A phenylalanine on a β-strand, with a helix-borne histidine and a proline-containing loop nearby, marks the site considered here on the ribosomal protein S18 acetylase RimI from Xanthomonadales.

The target sequence, which may represent one domain of the protein, is: MHIQAGDTELLIRSAEADDDEFILGLVERLVDFELPKWRKKNVVSEGIRRDLVKHLENQPPGSFLFVAEDAGSGKRLGFLHLQTVTDFFTGHLNCHISDIAVAKGADGQGIGRAMIGYAEDFAREHRCERLTLAVFPGNARARELYEGVGFGVELLRMAKPL

The starting design is a 63-residue minibinder: GSVIRIRMFLEQDGNIIYFHFLYIDEKGEKREIVVEIDMDNFNPNSFKDAYEEFLRRADELAQ

Predicted complex (target, then binder):
């Protein structure tokens, strides 16, 4: 799918085997902010990496990876991991953004917003009732983006260290 | 059977969703199985159902 993001025309496509190293190389971008004091960056990033490797080794049902690239140059600029999940309360299908990452140096060009737009289209095409995500409270930049495109807080996951 | 390196992508043409499953079989050969679902029957279990049907067909080919 071709999408305009500022001055850049993006191609968002299904990830292929040649993209694995690019995708895994961006995991650090997903923890590049203040975490709750009981969370360690390396442990969080390792968990994210394990989930991605599960997809890359044998793609589970309902798990989808996409790469955003510059349509002119072919440079890879980001990736999007979507999972279709059954809503616990309704039994209806939702589309969950599990990971969304923009390559270092590509920030501020609207690429994240474009990938969210792609996720919305994907969700509608596959009869998903909602597009959902979870975001750490310390990730102010992501929260601003999500609020700006229409996400609202639905449920708070609370934790008490023991 | 033991299928590995499963990759899947979707294609819709009219009222049919095509689930393209790419995998490596027991002999190390690249294979493709396409499972079709009519959108009239599409439901929250369709992704899992297509995957299970893919696994069934892959097992039959391995026999």
């Amino acid at each position: 799918m071709h999408i305009q993001a500022g001055d850049t025309e993006l191609l968002i496509r299904s990830a292929e085997a040649d993209d694995d190293e690019f995708i895994l190389g961006l995991v650090e971008r997903l923890v590049d902010f203040e975490l709750p004091k009981w969370r360690k960056k390396n442990v969080v990033s390792e968990g994210i990496r394990r989930d991605l490797v599960k997809h890359l080794e044998n793609q589970p049902p309902g798990s989808f990876l996409f790469v955003a690239e510059d349509a002119g140059s072919g440079k890879r600029l980001g990736f999007l991991h979507l999972q279709t999940v059954t809503d616990f309360f309704t039994g209806h299908l939702n589309c969950h953004i599990s990971d969304i990452a923009v390559a270092k140096g590509a920030d501020g060009q609207g690429i994240g917003r474009a990938m969210i737009g792609y996720a919305e289209d994907f969700a509608r095409e596959h009869r998903c009732e909602r597009l959902t995500l979870a975001v750490f409270p310390g990730n102010a930049r992501a929260r601003e983006l999500y609020e700006g495109v229409g996400f609202g807080v639905e449920l708070l996951r609370m934790a008490k260290p023991l | 059977g033991s299928v590995i390196r499963i990759r899947m992508f979707l294609e819709q043409d009219g009222n049919i969703i095509y689930f393209h499953f790419l995998y490596i079989d027991e002999k190390g050969e690249k294979r493709e199985i396409v499972v079709e679902i009519d959108m009239d029957n599409f439901n929250p279990n369709s992704f899992k159902d297509a995957y299970e049907e893919f696994l069934r067909r892959a097992d039959e080919l391995a026999q």

All structures and effects on binding are predictions, not measurements, and may be mistaken. Each candidate makes one mutation in the best binder so far, the incumbent, and is compared with it. At the start, binder residues 5 to 8 run along target residues 56 to 59, while several nonpolar binder side chains gather around the target's Phe64 and His126.

The first candidate, Phe42Asp, replaces a binder loop residue that rests against the target's His126 and Arg127. It ranks far lower than the starting design. The model finds no reliable placement for this binder, probably because a short, charged side chain cannot cover the surface that the aromatic ring does.

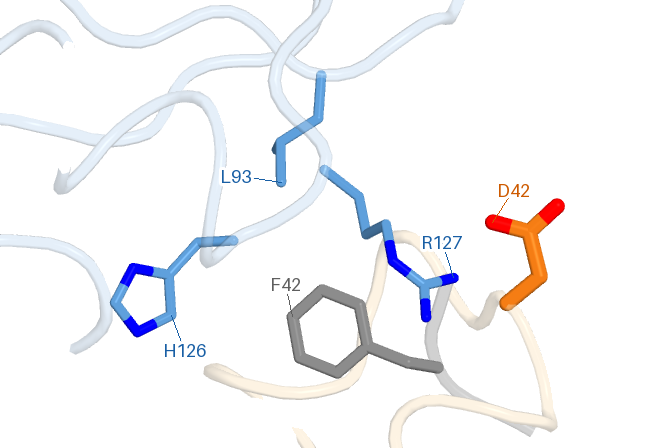
Phe42Asp, with the old side chain in gray, the new one in orange and target residues Leu93, His126 and Arg127 in blue. In every panel, a dashed line is a polar contact in that particular model; only those that persist from model to model count as bonds in the text.

Phe19Tyr adds a hydroxyl to a ring on the binder's second strand that has no consistent contact with the target. The mutation is predicted to be beneficial and is carried forward. Tyr19 hydrogen bonds to the backbone of target Gly62 and lies against Phe64, so the hydroxyl plausibly ties an underused ring into the interface. Contacts also shift along binder residues 5 to 8, with Met8 leaving the target's Phe64 for Gln59 and Pro60.

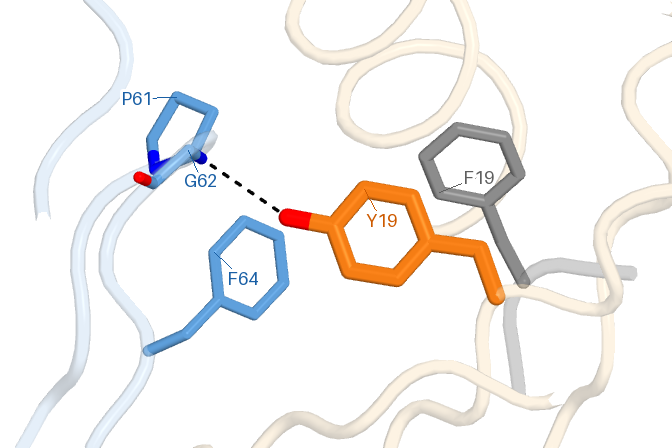
Phe19Tyr beside target residues Pro61, Gly62 and Phe64.

In a binder loop, Pro44Tyr alters a residue that touches the target's His92 and Leu93. Predicted affinity falls. The tyrosine keeps the Leu93 contact but loses His92, and a new salt bridge from binder Arg5 to target Asp20 does not compensate. The compact proline may fit this surface better or help to shape the loop.

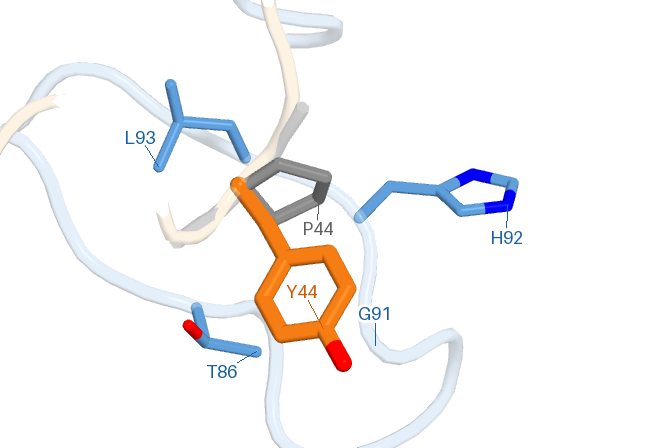
Pro44Tyr with Thr86, Gly91, His92 and Leu93 of the target.

Phe47Asn changes a residue of the binder's helix that sits among target Gly62, Phe64, Thr84 and His126. It is predicted to be strongly deleterious. Asn47 hydrogen bonds to Thr84, but the ring's packing is gone, as is the bond from binder Tyr19 to Gly62. A small polar group appears to be a poor substitute for buried aromatic surface.

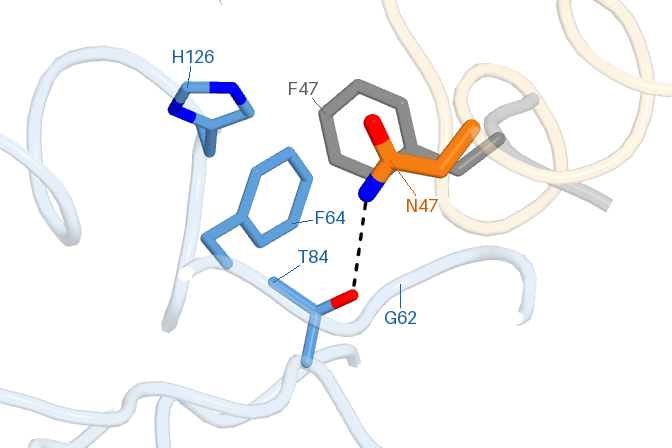
Phe47Asn among target residues Gly62, Phe64, Thr84 and His126.

On the binder's first strand, Gln12His replaces a side chain that only grazes the target's Glu125 and His126. The change is predicted to be neutral and is not kept. His12 hydrogen bonds to both residues and leans on Glu125, but these bonds may do little more than replace bonds to water.

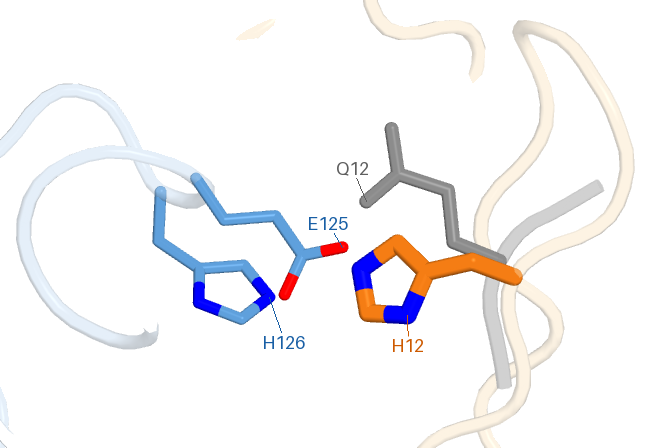
Gln12His next to the target's Glu125 and His126.

Tyr51Phe removes the hydroxyl from a binder helix residue that lies against target Pro61. The candidate ranks about level with the incumbent, which stays. Phe51 meets the same proline, suggesting that the ring supplies this contact without help from the hydroxyl.

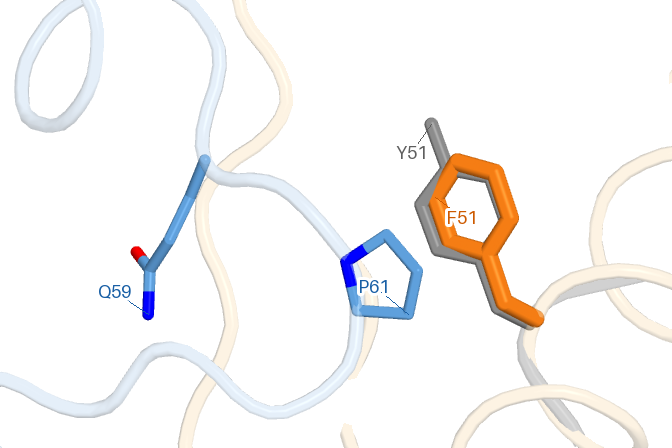
Tyr51Phe with target residues Gln59 and Pro61.

Phe9Ile puts a branched aliphatic residue on the binder's first strand, in place of a ring that covers target Ser14. By the model, this candidate is less likely to bind. Ile9 scarcely reaches Ser14. Although binder Arg5 and Arg7 gain contacts, Met8 parts from the target's Pro60 and Pro61, and Leu10 from its His126. The larger ring may help to seat the strand.

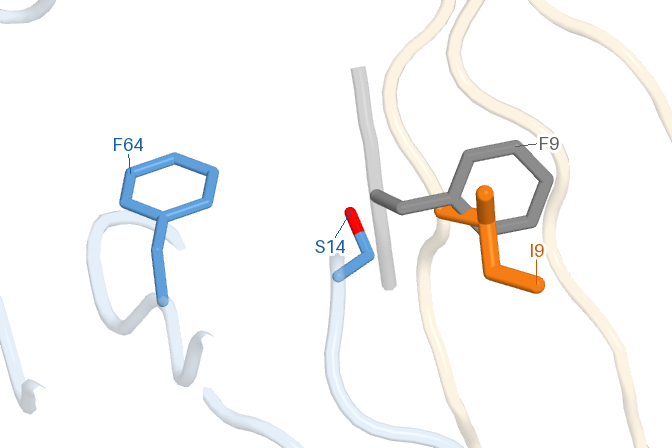
Phe9Ile near Ser14 and Phe64 of the target.

Phe47Tyr adds a hydroxyl to the binder ring that contacts target Gly62, Phe64, Thr84 and His126. Predicted affinity falls sharply. Tyr47 retains all of these but Gly62, and binder Pro44 loses target Leu93. These modest changes do not fully explain the penalty; the pocket may lack room or a bonding partner for the hydroxyl.

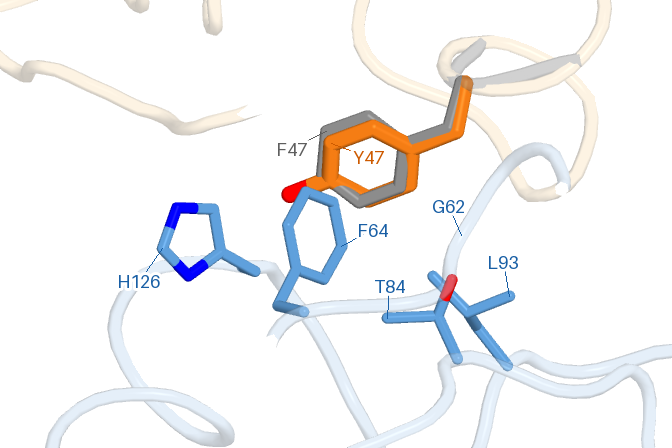
Phe47Tyr with the target's Gly62, Phe64, Thr84, Leu93 and His126.

Arg7Phe exchanges a residue on the binder's first strand that forms a salt bridge with target Asp20, hydrogen bonds to the Leu56 backbone and touches Ala17. The model rates this candidate much less likely to bind and gives it no dependable binding mode. A phenyl ring has neither charge nor hydrogen bond donors, so the mutation probably removes a polar anchor.

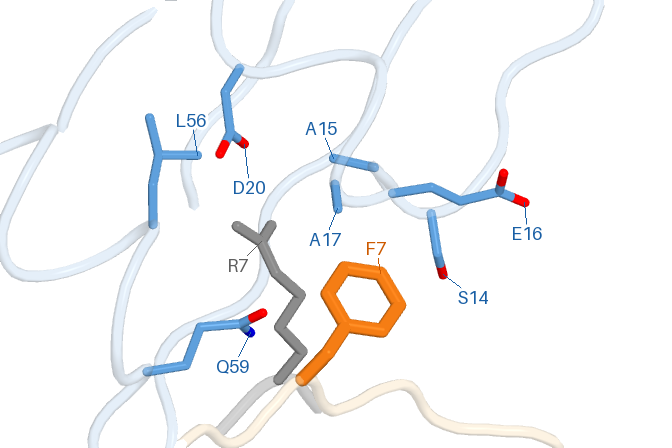
Arg7Phe with nearby target residues, including Ala17, Asp20, Leu56 and Gln59.

With Phe9Ser, the binder ring over target Ser14 gives way to a small polar group. The candidate ranks lower. Ser9 makes only marginal contact with Ser14, binder Met8 loses target Pro61, and binder Tyr19 loses its bond to Gly62. Since isoleucine also falls short here, the size or shape of phenylalanine seems to matter more than hydrophobicity alone.

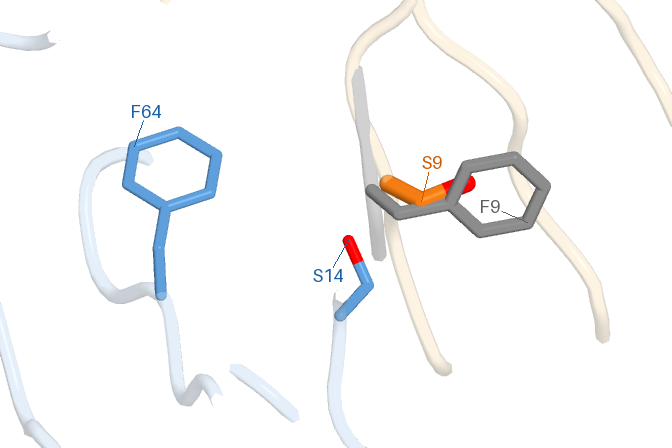
Phe9Ser alongside target residues Ser14 and Phe64.

Met8Glu alters a binder strand residue whose backbone hydrogen bonds to target Gln59 and whose side chain lies along Gln59, Pro60 and Pro61. The predicted effect is strongly deleterious. Glu8 holds on to Gln59 but leaves both prolines. Binder Ile6 also loses its backbone bonds to target Asn58 and Gln59, while neighboring Arg5 rearranges its contacts. A carboxylate may be costly to bury here and may disturb the pairing of the chains.

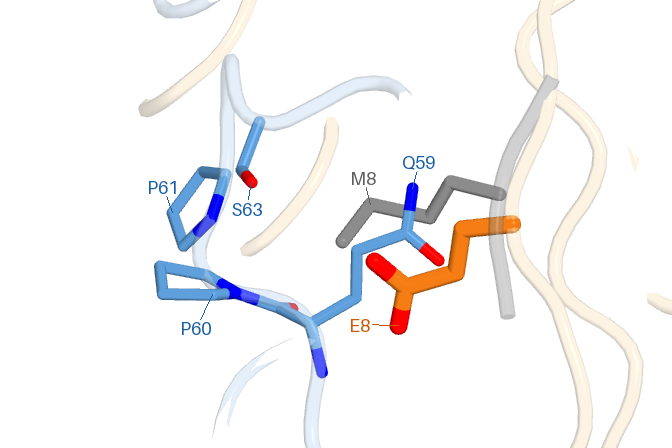
Met8Glu beside the target's Gln59, Pro60, Pro61 and Ser63.

Met8Ala shortens that same side chain, which contacts target Gln59, Pro60 and Pro61, to a methyl group. Predicted affinity rises, and this candidate becomes the incumbent. Ala8 keeps only the backbone bond to Gln59, so no added contact accounts for the gain. A small, uncharged residue may fit against the loop with less strain, which would also imply that glutamate suffers from its charge more than from lost packing.

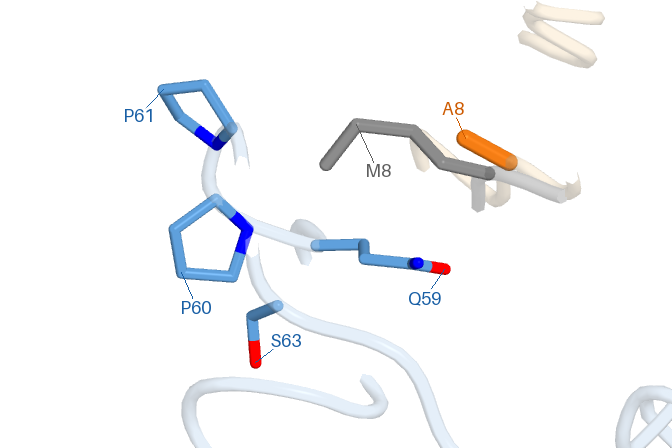
Met8Ala beside the target's Gln59, Pro60, Pro61 and Ser63.

Arg5Ile changes a binder loop residue that hydrogen bonds through its backbone to target Asn58. The candidate ranks far lower, and the model cannot place it with confidence. A backbone contact alone does not explain this. The β-branched isoleucine might distort the loop, or the positive charge might be useful near the target's acidic residues.

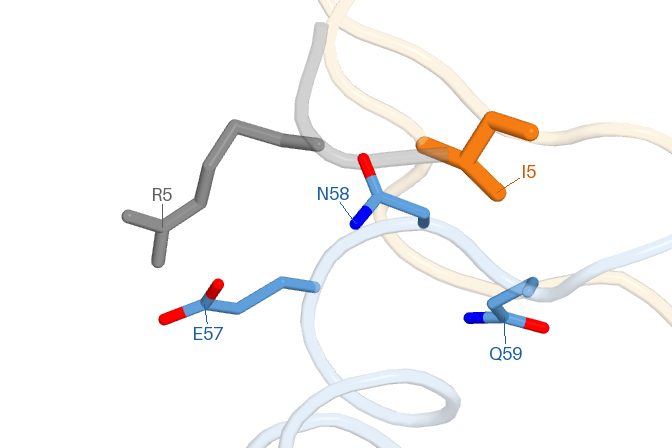
Arg5Ile with target residues Glu57, Asn58 and Gln59.

Phe47Lys substitutes a flexible, charged chain for the binder ring that meets target Gly62, Phe64, Thr84 and His126. Predicted affinity drops steeply, and no trustworthy complex emerges. Together with the asparagine and tyrosine results, this suggests a closely fitting pocket that disfavors polar groups.

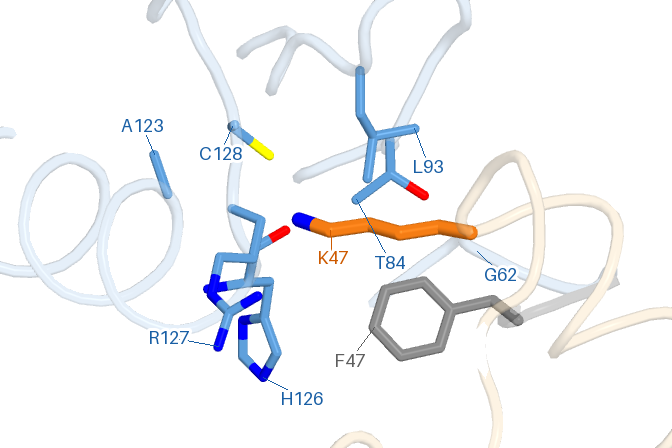
Phe47Lys overlaid on the incumbent's pose, with target residues including Gly62, Thr84, Leu93 and His126.

Asp13Glu lengthens an acidic residue on the binder's first strand that makes no persistent contact with the target. The candidate ranks higher and takes over as incumbent. Glu13 likewise has no stable partner on the target, though binder Tyr51 gains a contact with target Pro60. The benefit may be indirect, since glutamate generally suits β-strands better than aspartate does.

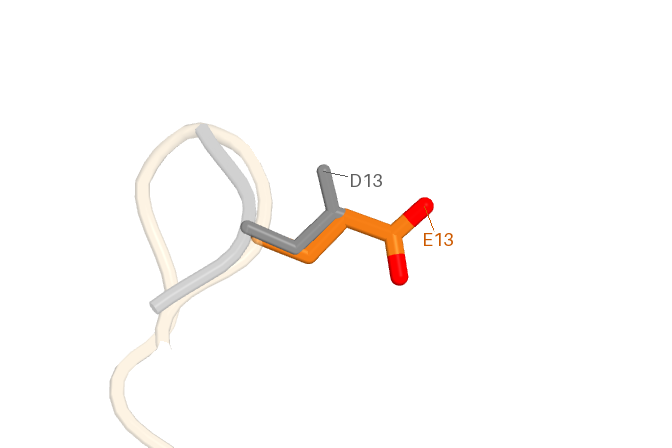
Asp13Glu, with no target residue near enough to be drawn.

Gln12Lys places a positive charge at a binder position in light contact with target His126. Predicted affinity is essentially unchanged, and glutamine is retained. Lys12 merely brushes target Glu125, while binder Arg5 loses a backbone bond with Glu57 and binder Tyr51 loses Pro60. Like the histidine result, this points to a tolerant position at the rim of the interface.

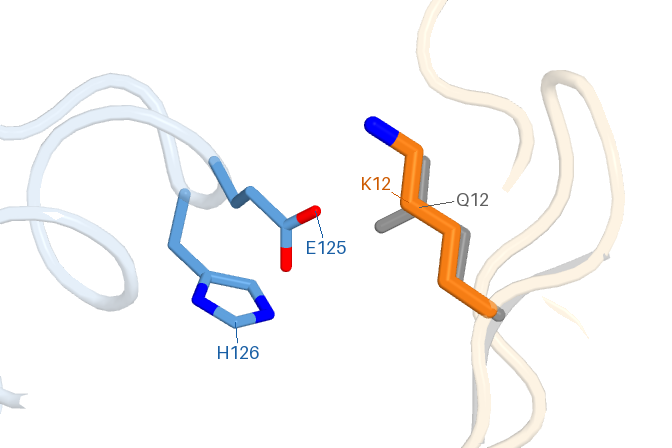
Gln12Lys near Glu125 and His126 of the target.

Leu10Trp enlarges a binder strand residue nestled against target Phe64, Phe122 and His126. By the model, binding becomes far less likely. Trp10 touches the same residues, so the contacts offer no explanation, but the indole may be too bulky for a space that leucine fills comfortably.

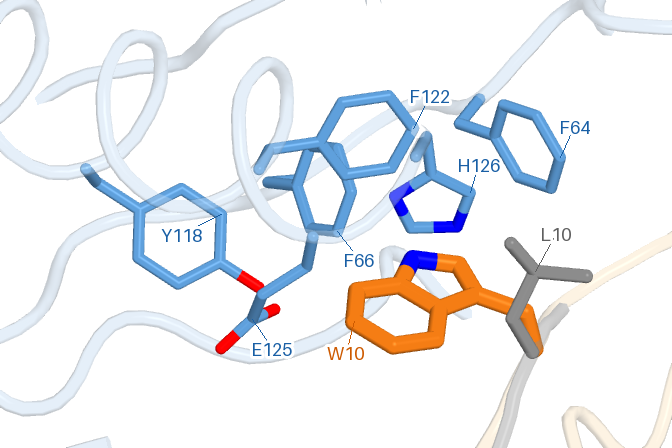
Leu10Trp among target residues including Phe64, Phe66, Phe122 and His126.

Asn43Thr swaps one small polar residue for another at a binder loop position with no lasting target contact. It is predicted to be neutral and is not adopted. Thr43 does not engage the target either, which probably accounts for the lack of effect.

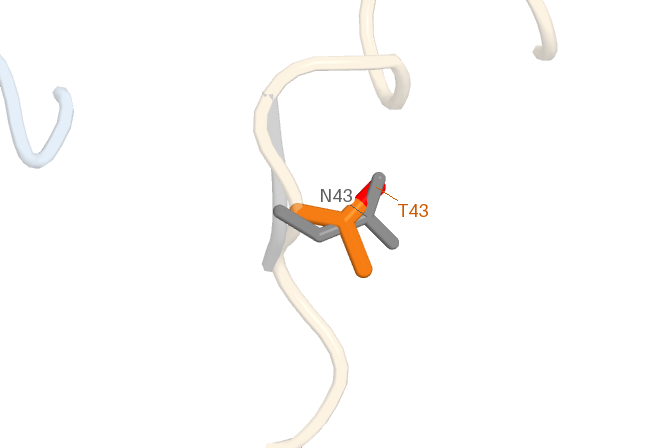
Asn43Thr, with no target residue within drawing range.

The best design overall combines Phe19Tyr, Met8Ala and Asp13Glu. It ranks far higher than the starting design, and its interface is predicted with confidence.

Its sequence is: GSVIRIRAFLEQEGNIIYYHFLYIDEKGEKREIVVEIDMDNFNPNSFKDAYEEFLRRADELAQ

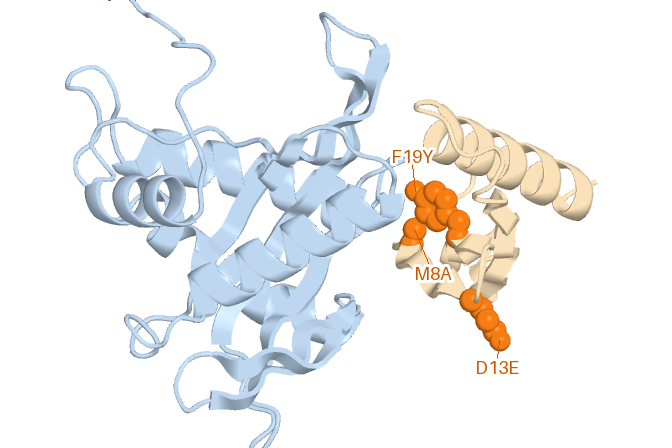
The final complex, with the target in pale blue, the binder in pale orange and the side chains that differ from the start as orange spheres.

The predictions favor a binder that fits nonpolar side chains closely around the target's Phe64 and His126. On the binder, this means phenylalanine at position 47, leucine at 10 and phenylalanine at 42, supported by a tyrosine at 19 whose hydroxyl can reach the backbone of target Gly62. Proline at 44 suits the target's His92 and Leu93, and either tyrosine or phenylalanine at 51 serves against its Pro61.

The predictions also favor a polar attachment, in which the backbone of binder residues 5, 6 and 8 bonds to target residues 57 to 59 and binder Arg7 pairs with target Asp20. Along this stretch of the binder, the preferred residues among those tried are arginine at 5, alanine at 8, phenylalanine at 9 and glutamate at 13. Positions 12 and 43 tolerate the polar replacements tested. The changes to avoid, by the model, are polar groups at 47 (even an added hydroxyl), acidic residues at 8 or 42, bulky aromatics at 10 or 44, smaller side chains at 9, and hydrophobic replacements for the arginines at 5 and 7.